# A helical minibinder against a bacterial FR47-like protein

The target is an FR47-like protein from bacteria, and the chain used here may be a single domain of it.

Target sequence: MIKTLTLDEIEKYKGEMAKIYKEVFKSDDFSANFLITRIDDSLKNNIKIVGAFENEKLIGFVYGFDFLKENWWAMQVDSQLPKGIDWYKNTFELNELAVLENYQGKGYGKKLMKCLIENLGNDKILLSTKKFNNDKIINFYHKLGFEDLVNPFEYPNGDYETSIILCFKK

Its site combines helices and loops. One helical stretch presents F30, N33, F34 and T37, followed by the charged R38, D40 and D41. A second region supplies E70, N71, W72, M75 and Q76, and a loop contributes Y155, N157, G158, D159 and Y160. The binder is a 68-residue miniprotein that meets this surface with two helices.

Starting binder: MSKKSRELLEFVIEMAIVYDESEDKLRNDDDLSGSEIADLKMLMDYIVYMIPITTERLIEQLKKDAKQ

Here is the predicted structure of the unmutated complex.
Amino acid sequence: MIKTLTLDEIEKYKGEMAKIYKEVFKSDDFSANFLITRIDDSLKNNIKIVGAFENEKLIGFVYGFDFLKENWWAMQVDSQLPKGIDWYKNTFELNELAVLENYQGKGYGKKLMKCLIENLGNDKILLSTKKFNNDKIINFYHKLGFEDLVNPFEYPNGDYETSIILCFKK
Amino acid sequence: MSKKSRELLEFVIEMAIVYDESEDKLRNDDDLSGSEIADLKMLMDYIVYMIPITTERLIEQLKKDAKQ
């Protein structure tokens, strides 16, 4: 079952989201708690979370929120976005997409993204992902209708990995 | 102090500790890959962004605790 979470369901499942994140990205307890804090902070930014469930157990999720000037990622990408568009009008930023390893390759990622896209009021979605050694993920977003907006994208303040900014227009 | 206030405080402290540990690792670990260096630098910058935000949430919660 795929569904958009209500505010009460976000509170109920954010701990399980953090556990999924930790397992999928092979991270630690700090990163899991950092995800919970990011979710709590984005409640004020029109957060949307779509969950994938098997036997009433959360097995995957996607979430993001309104793309706003004060947001961490918005501050990183702002100077390189194409001019002539008000990117802070009706744009959603996608923050995390994760599916438990045992449920990968079964179409859950696609179902989560389609549900998100169908239920968003925003007319644009932005995300970034690594440019190199990442063709599977880039192709996944391309097949959903995302297009390259900035390629390559270099973060302005750091020696972060070379990335691509992808955009979906509804 | 409420459970929620304690959790926020503990996480602010943990962010500061992880920042310091990450800086020390960047300075002293000669075996980091370019990808690992990039990830640590991004994490440190995101922590700097989040500490004041989380601290403001803690202050707000402590005020609520004091009124209840």
């Amino acid at each position: 079952m795929i569904k958009t979470l209500t505010l009460d369901e976000i509170e109920k499942y954010k701990g399980e989201m953090a556990k999924i994140y930790k397992e999928v990205f092979k991270s630690d307890d700090f990163s899991a708690n950092f995800l919970i804090t990011r979710i709590d902070d984005s409640l004020k930014n029109n957060i949307k979370i779509v969950g994938a469930f098997e036997n009433e157990k959360l097995i995957g999720f996607v979430y993001g929120f309104d793309f706003l000037k004060e947001n961490w990622w918005a501050m990183q990408v702002d100077s390189q976005l194409p001019k002539g568009i008000d990117w802070y009008k009706n744009t959603f930023e996608l923050n995390e997409l994760a599916v438990l390893e045992n449920y990968q390759g079964k179409g859950y990622g696609k179902k989560l993204m389609k549900c998100l896209i169908e239920n968003l009021g925003n007319d644009k979605i932005l995300l970034s992902t690594k440019k190199f050694n990442n063709d599977k993920i880039i192709n996944f977003y391309h097949k959903l209708g995302f297009e390259d907006l900035v390629n390559p994208f270099e973060y302005p303040n750091g020696d972060y990995e070379t990335s691509i900014i992808l955009c979906f227009k509804k | 102090m409420s459970k929620k206030s304690r959790e926020l405080l503990e996480f602010v402290i943990e962010m500061a500790i992880v920042y310091d540990e990450s800086e020390d690792k960047l300075r002293n670990d000669d075996d980091l890959s370019g990808s690992e260096i990039a990830d640590l630098k991004m994490l440190m910058d995101y922590i700097v962004y989040m500490i004041p935000i989380t601290t403001e949430r803690l202050i707000e919660q402590l005020k609520k605790d004091a009124k209840q």

All structures and effects here are computational: a prediction of the interface, rather than an experiment, decides how each variant fares. Each is compared with the parent sequence, meaning the best design up to that point.

## Facing the target's aromatic side chains

M42E, in the binder's second helix, gives a poorer predicted binder. The methionine lies against the target's Y155 and Y160, whereas the glutamate reaches only Y160. The binder's D45 gains a hydrogen bond to the target's N157, but contacts with the target's F30 and N71 weaken elsewhere. A carboxylate is costly to strip of water, and it is probably a poor substitute for a nonpolar chain among these rings.

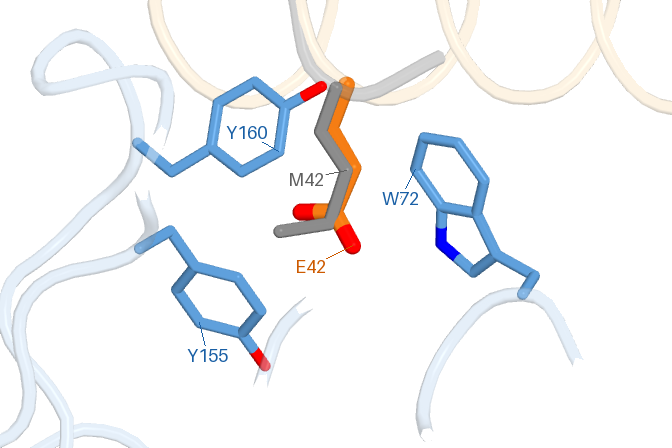
M42E beside the target's W72, Y155 and Y160, with the old side chain in gray, the new one in orange and target residues in blue. Here and below, any dashes link polar atoms that lie close in one sampled model; only those that persist from model to model count as bonds in the text.

With Y49I/M50E/I53K, the modelled interface deteriorates. In the parent sequence, the binder's Y49 hydrogen-bonds to the backbone of the target's E70 and W72 and rests against N71, W72 and M75. The binder's M50 covers the target's F34 and T37, while I53 grazes the target's D41. The variant cannot be placed reliably, so its new contacts are unknown. Losing the tyrosine hydroxyl and bringing a charge toward the target's F34 are both plausible costs.

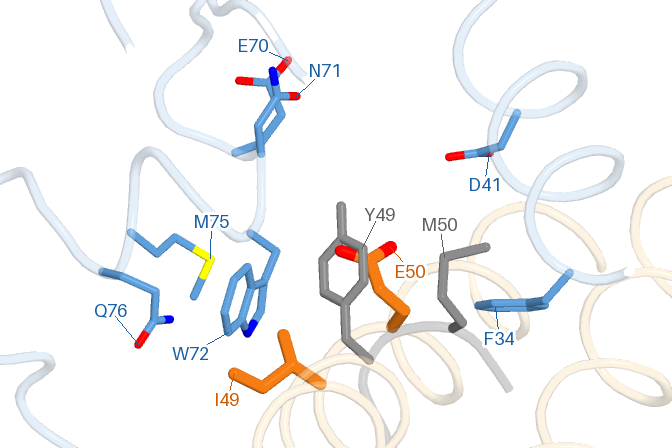
Y49I and M50E, shown with the target's F34, D41, E70, N71, W72, M75 and Q76.

S35R/A38K/Y46N is computed to be strongly unfavorable. Beforehand, the binder's S35 hydrogen-bonds to the target's E161, its A38 sits against the target's Y160, and its Y46 spans the target's F34, R38 and W72. No dependable model of the new complex emerges. Lysine may crowd the space that alanine occupies, and asparagine offers much less surface than tyrosine, but the effects cannot be separated.

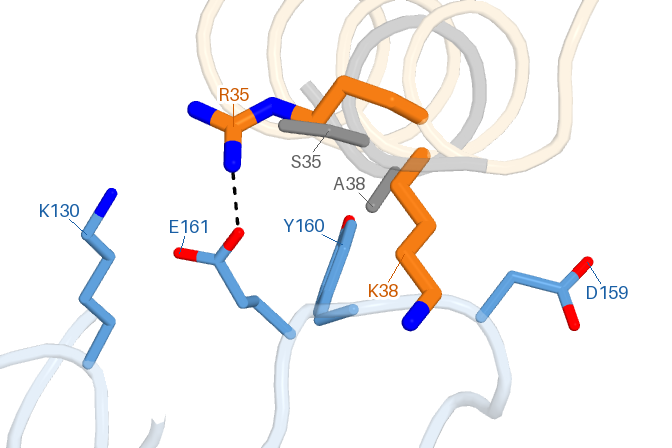
A38K and S35R near the target's K130, D159, Y160 and E161.

The single mutation E14R, in the first helix, is also a poorer predicted binder. Arginine touches the target's F30 just as glutamate does, but its neighbors change. The binder's F11 leaves the target's F30 and N33 and meets D41, and the binder's M15 also loses F30. New contacts with the target's K130 and D159 do not make up the difference. The charge reversal seems to disturb how the helix sits around F30.

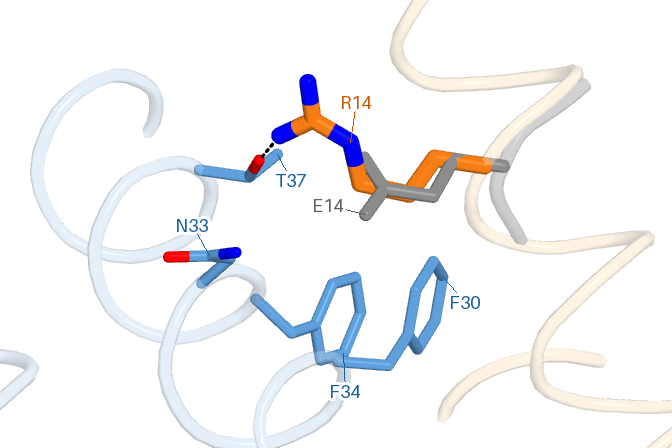
E14R with the target's F30, N33, F34 and T37, the old binder being laid onto the new pose.

With D39E/M42I/K63E, the modelled interface improves, and this variant becomes the parent sequence. Binder residue 42 trades the target's Y155 and Y160 for W72. The binder's D45 switches its hydrogen bonding from the target's Y160 to W72 and Q76. The new E39 only brushes the target's K130, and position 63 has no lasting contact in either form. A compact, branched hydrocarbon beside the tryptophan is an appealing explanation, although this comparison does not isolate it.

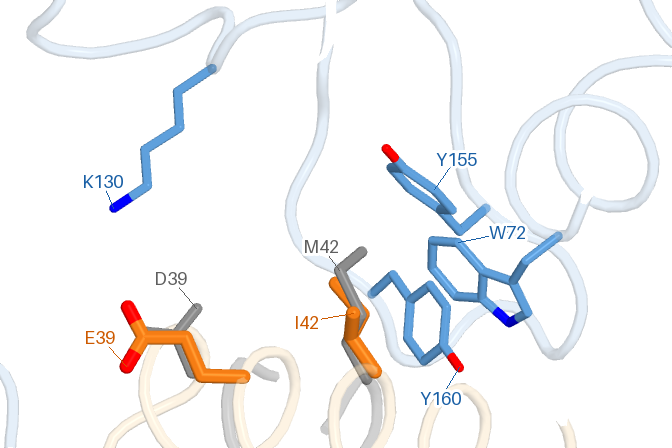
M42I and D39E with the target's W72, K130, Y155 and Y160.

## The F30 and F34 patch and the Y160 loop

V18A/A38I/M50A is a much poorer predicted binder. In the parent sequence, the binder's V18 touches the target's F30, A38 touches Y160, and M50 touches F34 and T37. The variant's position on the target is uncertain. It trims two nonpolar side chains and enlarges a small one, so it may leave gaps at the phenylalanines while crowding the loop.

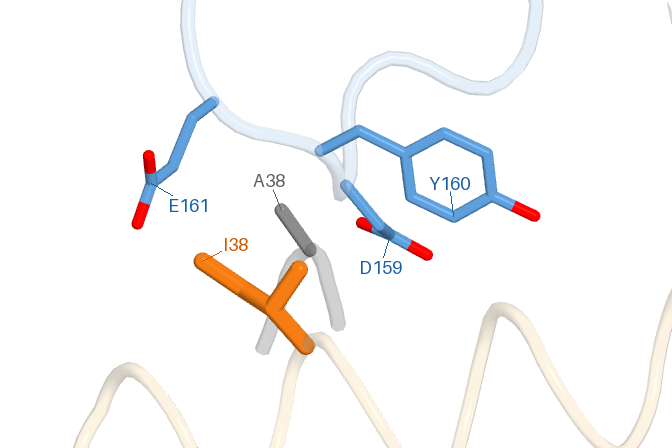
A38I next to the target's D159, Y160 and E161.

F11T/Y49K/T54Q makes the modelled interface deteriorate sharply. The binder's F11 ordinarily lies across the target's F30, N33, F34 and T37, its Y49 holds the region around the target's W72, and its T54 just reaches the target's T37. The prediction settles on no trustworthy arrangement for the replacements. Removing aromatic rings from both helices at once is a likely reason for the loss.

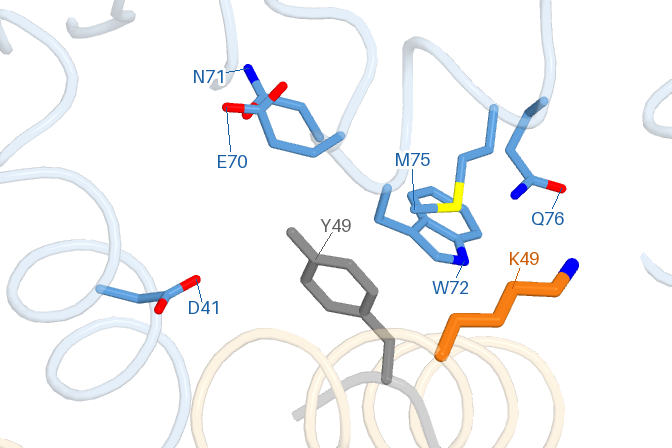
Y49K amid the target's D41, E70, N71, W72, M75 and Q76.

For F11D/E39R/Y46K, predicted binding is essentially unchanged, and the parent sequence is kept. The binder, however, shifts. Its D11 retains only a faint touch on the target's T37. Its K46 keeps W72 but loses F34 and comes close to the like charge of the target's R38. The first helix moves from the target's F30 toward F34.

Meanwhile, the binder's R39 forms a salt bridge with the target's E96, hydrogen-bonds to Y21 and lies against F25. These new interactions may offset the missing rings. A similar outcome can therefore conceal a different interface, and it does not show that the rings are dispensable in the original arrangement.

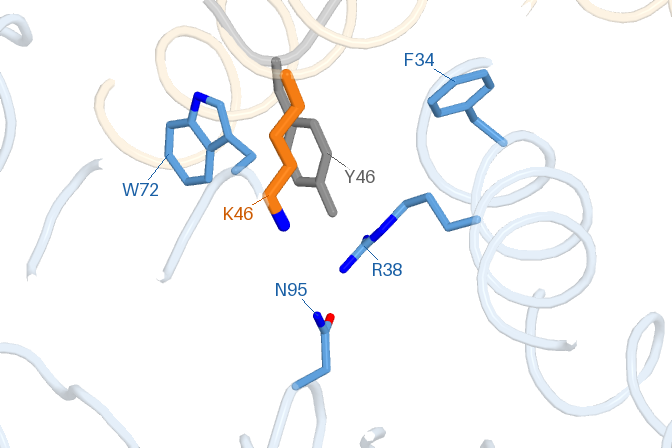
Y46K with the target's F34, R38, W72 and N95.

F11L/K41I/I42Q is computed to be highly unfavorable. Leucine at binder position 11 keeps the target's T37 but gives up F30, N33 and F34. The binder's Q42 meets the target's Y160 in place of W72, and its D45 turns from W72 and Q76 back to Y160. Isoleucine at binder position 41 adds contact with the target's D159 and Y160, where lysine has none that persists. Reduced coverage of the phenylalanines and a polar residue at 42 probably outweigh that addition.

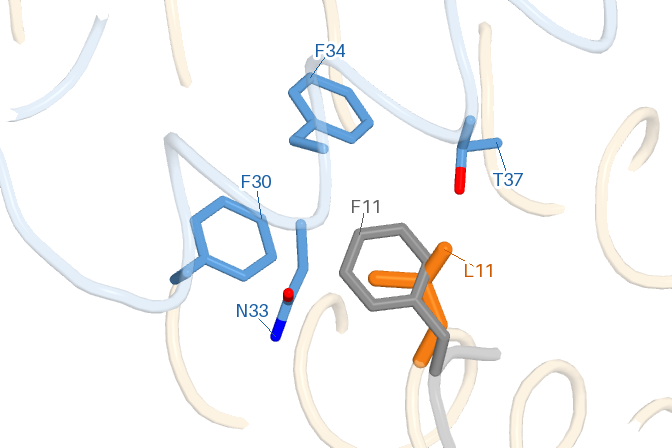
F11L facing the target's F30, N33, F34 and T37.

F11I/V18T/A38R likewise yields a far poorer predicted binder. It alters both the binder's F11 and V18, which share the target's F30, and places a long cation where alanine meets the target's Y160. The resulting complex is too uncertain to read for contacts. Lysine, isoleucine and arginine at binder position 38 all appear in heavily penalized variants, which suggests limited room, though each comes with other mutations.

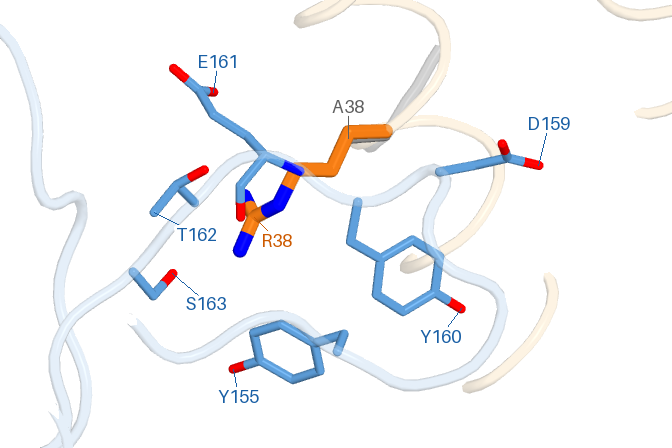
A38R with the target's Y155, D159, Y160, E161, T162 and S163, the variant being laid onto the earlier design's pose.

## The D41 edge and the binder's outer surface

I53L alone is computed to be favorable and is carried forward. Both side chains lie against the target's D41, so the contacts do not explain the gain. Leucine branches farther from the backbone and generally suits a helix better than isoleucine, so it may steady the second helix or fit this edge more closely.

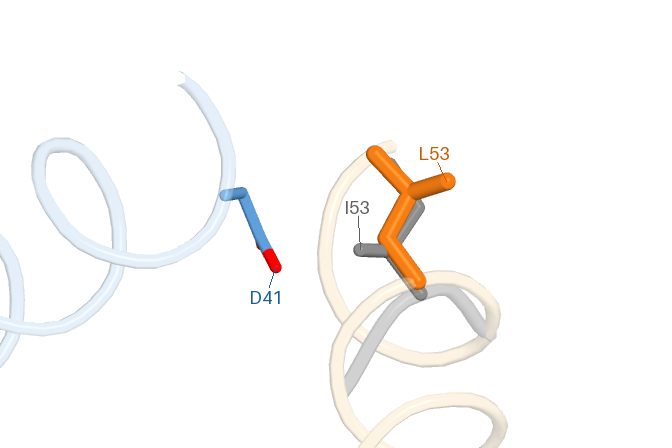
I53L beside the target's D41.

A16K gives a poorer predicted binder and is not retained. Neither alanine nor lysine at this first-helix position stays in contact with the target. Any effect is presumably indirect, and the interface offers no explanation for it.

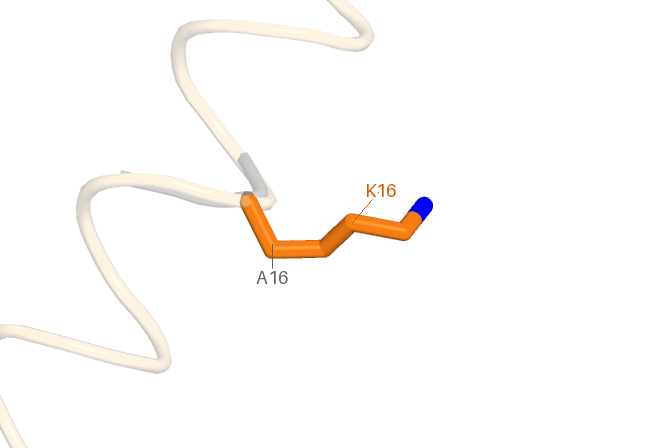
A16K, with no target residue near enough to be drawn.

## The two helices across the site

Under V18I/S35D/K41R, the modelled interface deteriorates greatly. In the parent sequence, the binder's V18 meets the target's F30, its S35 skims the target's E161, and its K41 has no stable partner. The variant lacks a reliable docked structure. Aspartate could repel E161, and isoleucine could fit poorly against F30, but neither possibility is tested alone.

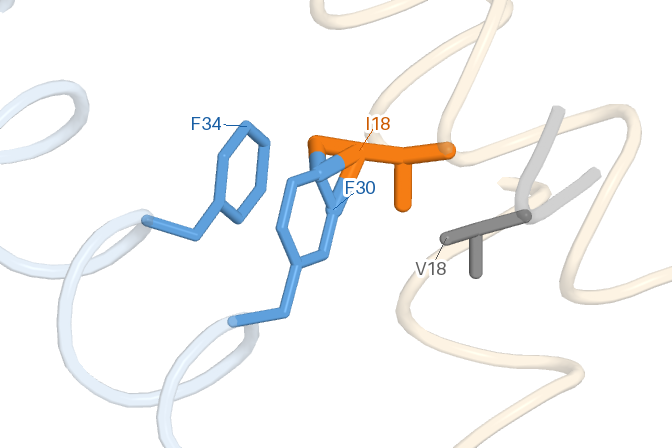
V18I near the target's F30 and F34.

I42M/L53I/E63K, which restores three starting residues, is a much poorer predicted binder. In the current parent sequence, I42 reaches the target's W72 as well as Y155 and Y160, whereas methionine reaches only the tyrosines. The binder's D45 again exchanges its hydrogen bond to the target's W72 for one to Y160. Residue 53 loosens from the target's D41, the binder's M50 loses it, and residue 63 remains out of contact. Because I53L helps on its own, its reversal probably accounts for some of the loss. The rest is consistent with a preference for isoleucine at 42.

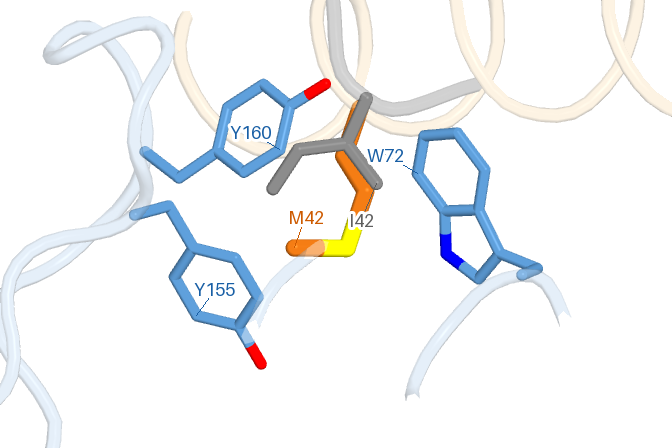
I42M among the target's W72, Y155 and Y160.

D45N/Y49F/R57A is computed to be very unfavorable. Each original side chain makes a polar link: D45 to the target's W72 and Q76, Y49 to the backbone of the target's E70 and W72, and R57 through a salt bridge to the target's D40. No clear binding geometry is predicted after the change. Since the ring at 49 and the size at 45 are preserved, the result suggests that these charges and the hydroxyl matter as a group.

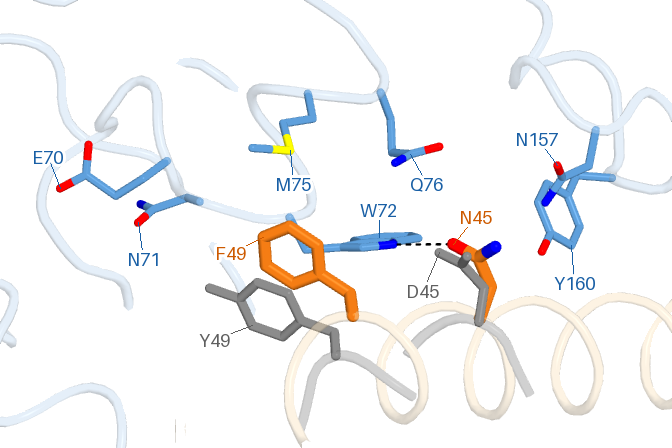
Y49F and D45N with the target's E70, N71, W72, M75, Q76, N157 and Y160.

L8I/E10D/A16K is a better predicted binder and becomes the parent sequence. None of these first-helix positions holds a contact with the target, before or after, although the binder's T54 gains a hydrogen bond to the target's D41. A subtle adjustment between the helices is possible, but the contacts do not reveal the cause. A16K is unfavorable by itself, so it is either tolerated or useful only in this company.

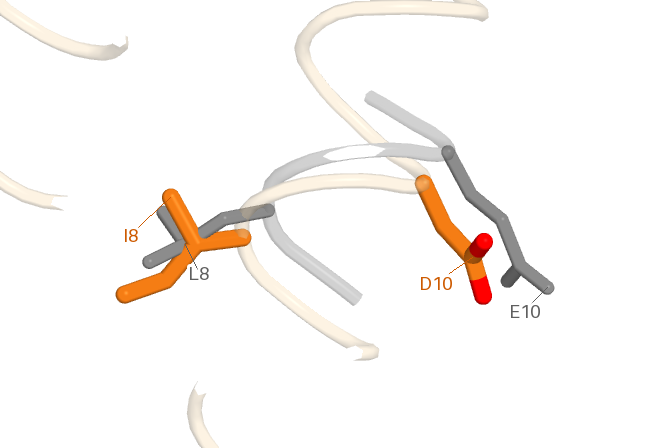
L8I and E10D, with no target residue within drawing range.

## What the target wants from a binder

The best design carries L8I/E10D/A16K/D39E/M42I/I53L/K63E. It is a far better predicted binder than the start, and its interface is modelled with confidence.

Final binder: MSKKSREILDFVIEMKIVYDESEDKLRNDDDLSGSEIAELKILMDYIVYMIPLTTERLIEQLEKDAKQ

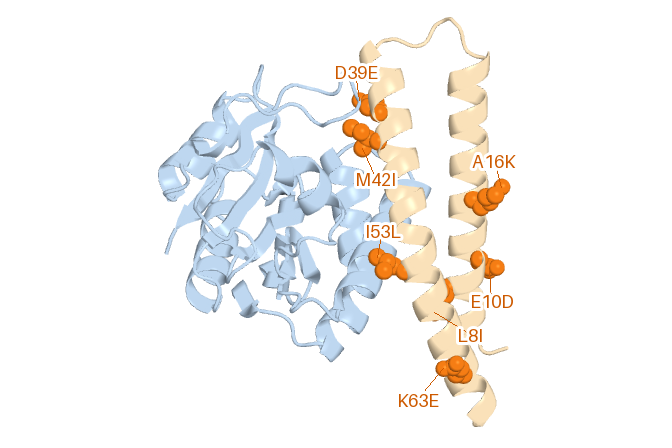
The whole final complex, with the target in pale blue, the binder in pale orange and side chains that differ from the start as orange spheres.

The predictions favor broad nonpolar coverage of the target's F30 and F34. The binder supplies this through the rings of F11 and Y46, supported by M15, V18, I47 and M50, with E14 preferred to arginine beside F30. Between the target's W72 and Y160, they favor a branched hydrophobic residue, I42, with the small A38 nearby against the loop.

Polar groups appear to position this nonpolar core. The binder's D45 hydrogen-bonds to the target's W72, and the hydroxyl-bearing Y49 engages the adjacent backbone. At the target's acidic edge, the favored design places L53 and T54 against D41, while R57 forms salt bridges with D40 and D41.

The predictions argue against glutamate at binder position 42 and arginine at 14, each unfavorable alone. On the weaker evidence of combined mutations, they also discourage bulk at 38, trimming the side chains that cover the phenylalanines, and removing the polar groups at 45, 49 and 57. Loss of the rings at 11 and 46 is tolerated only in a variant that shifts and finds new partners.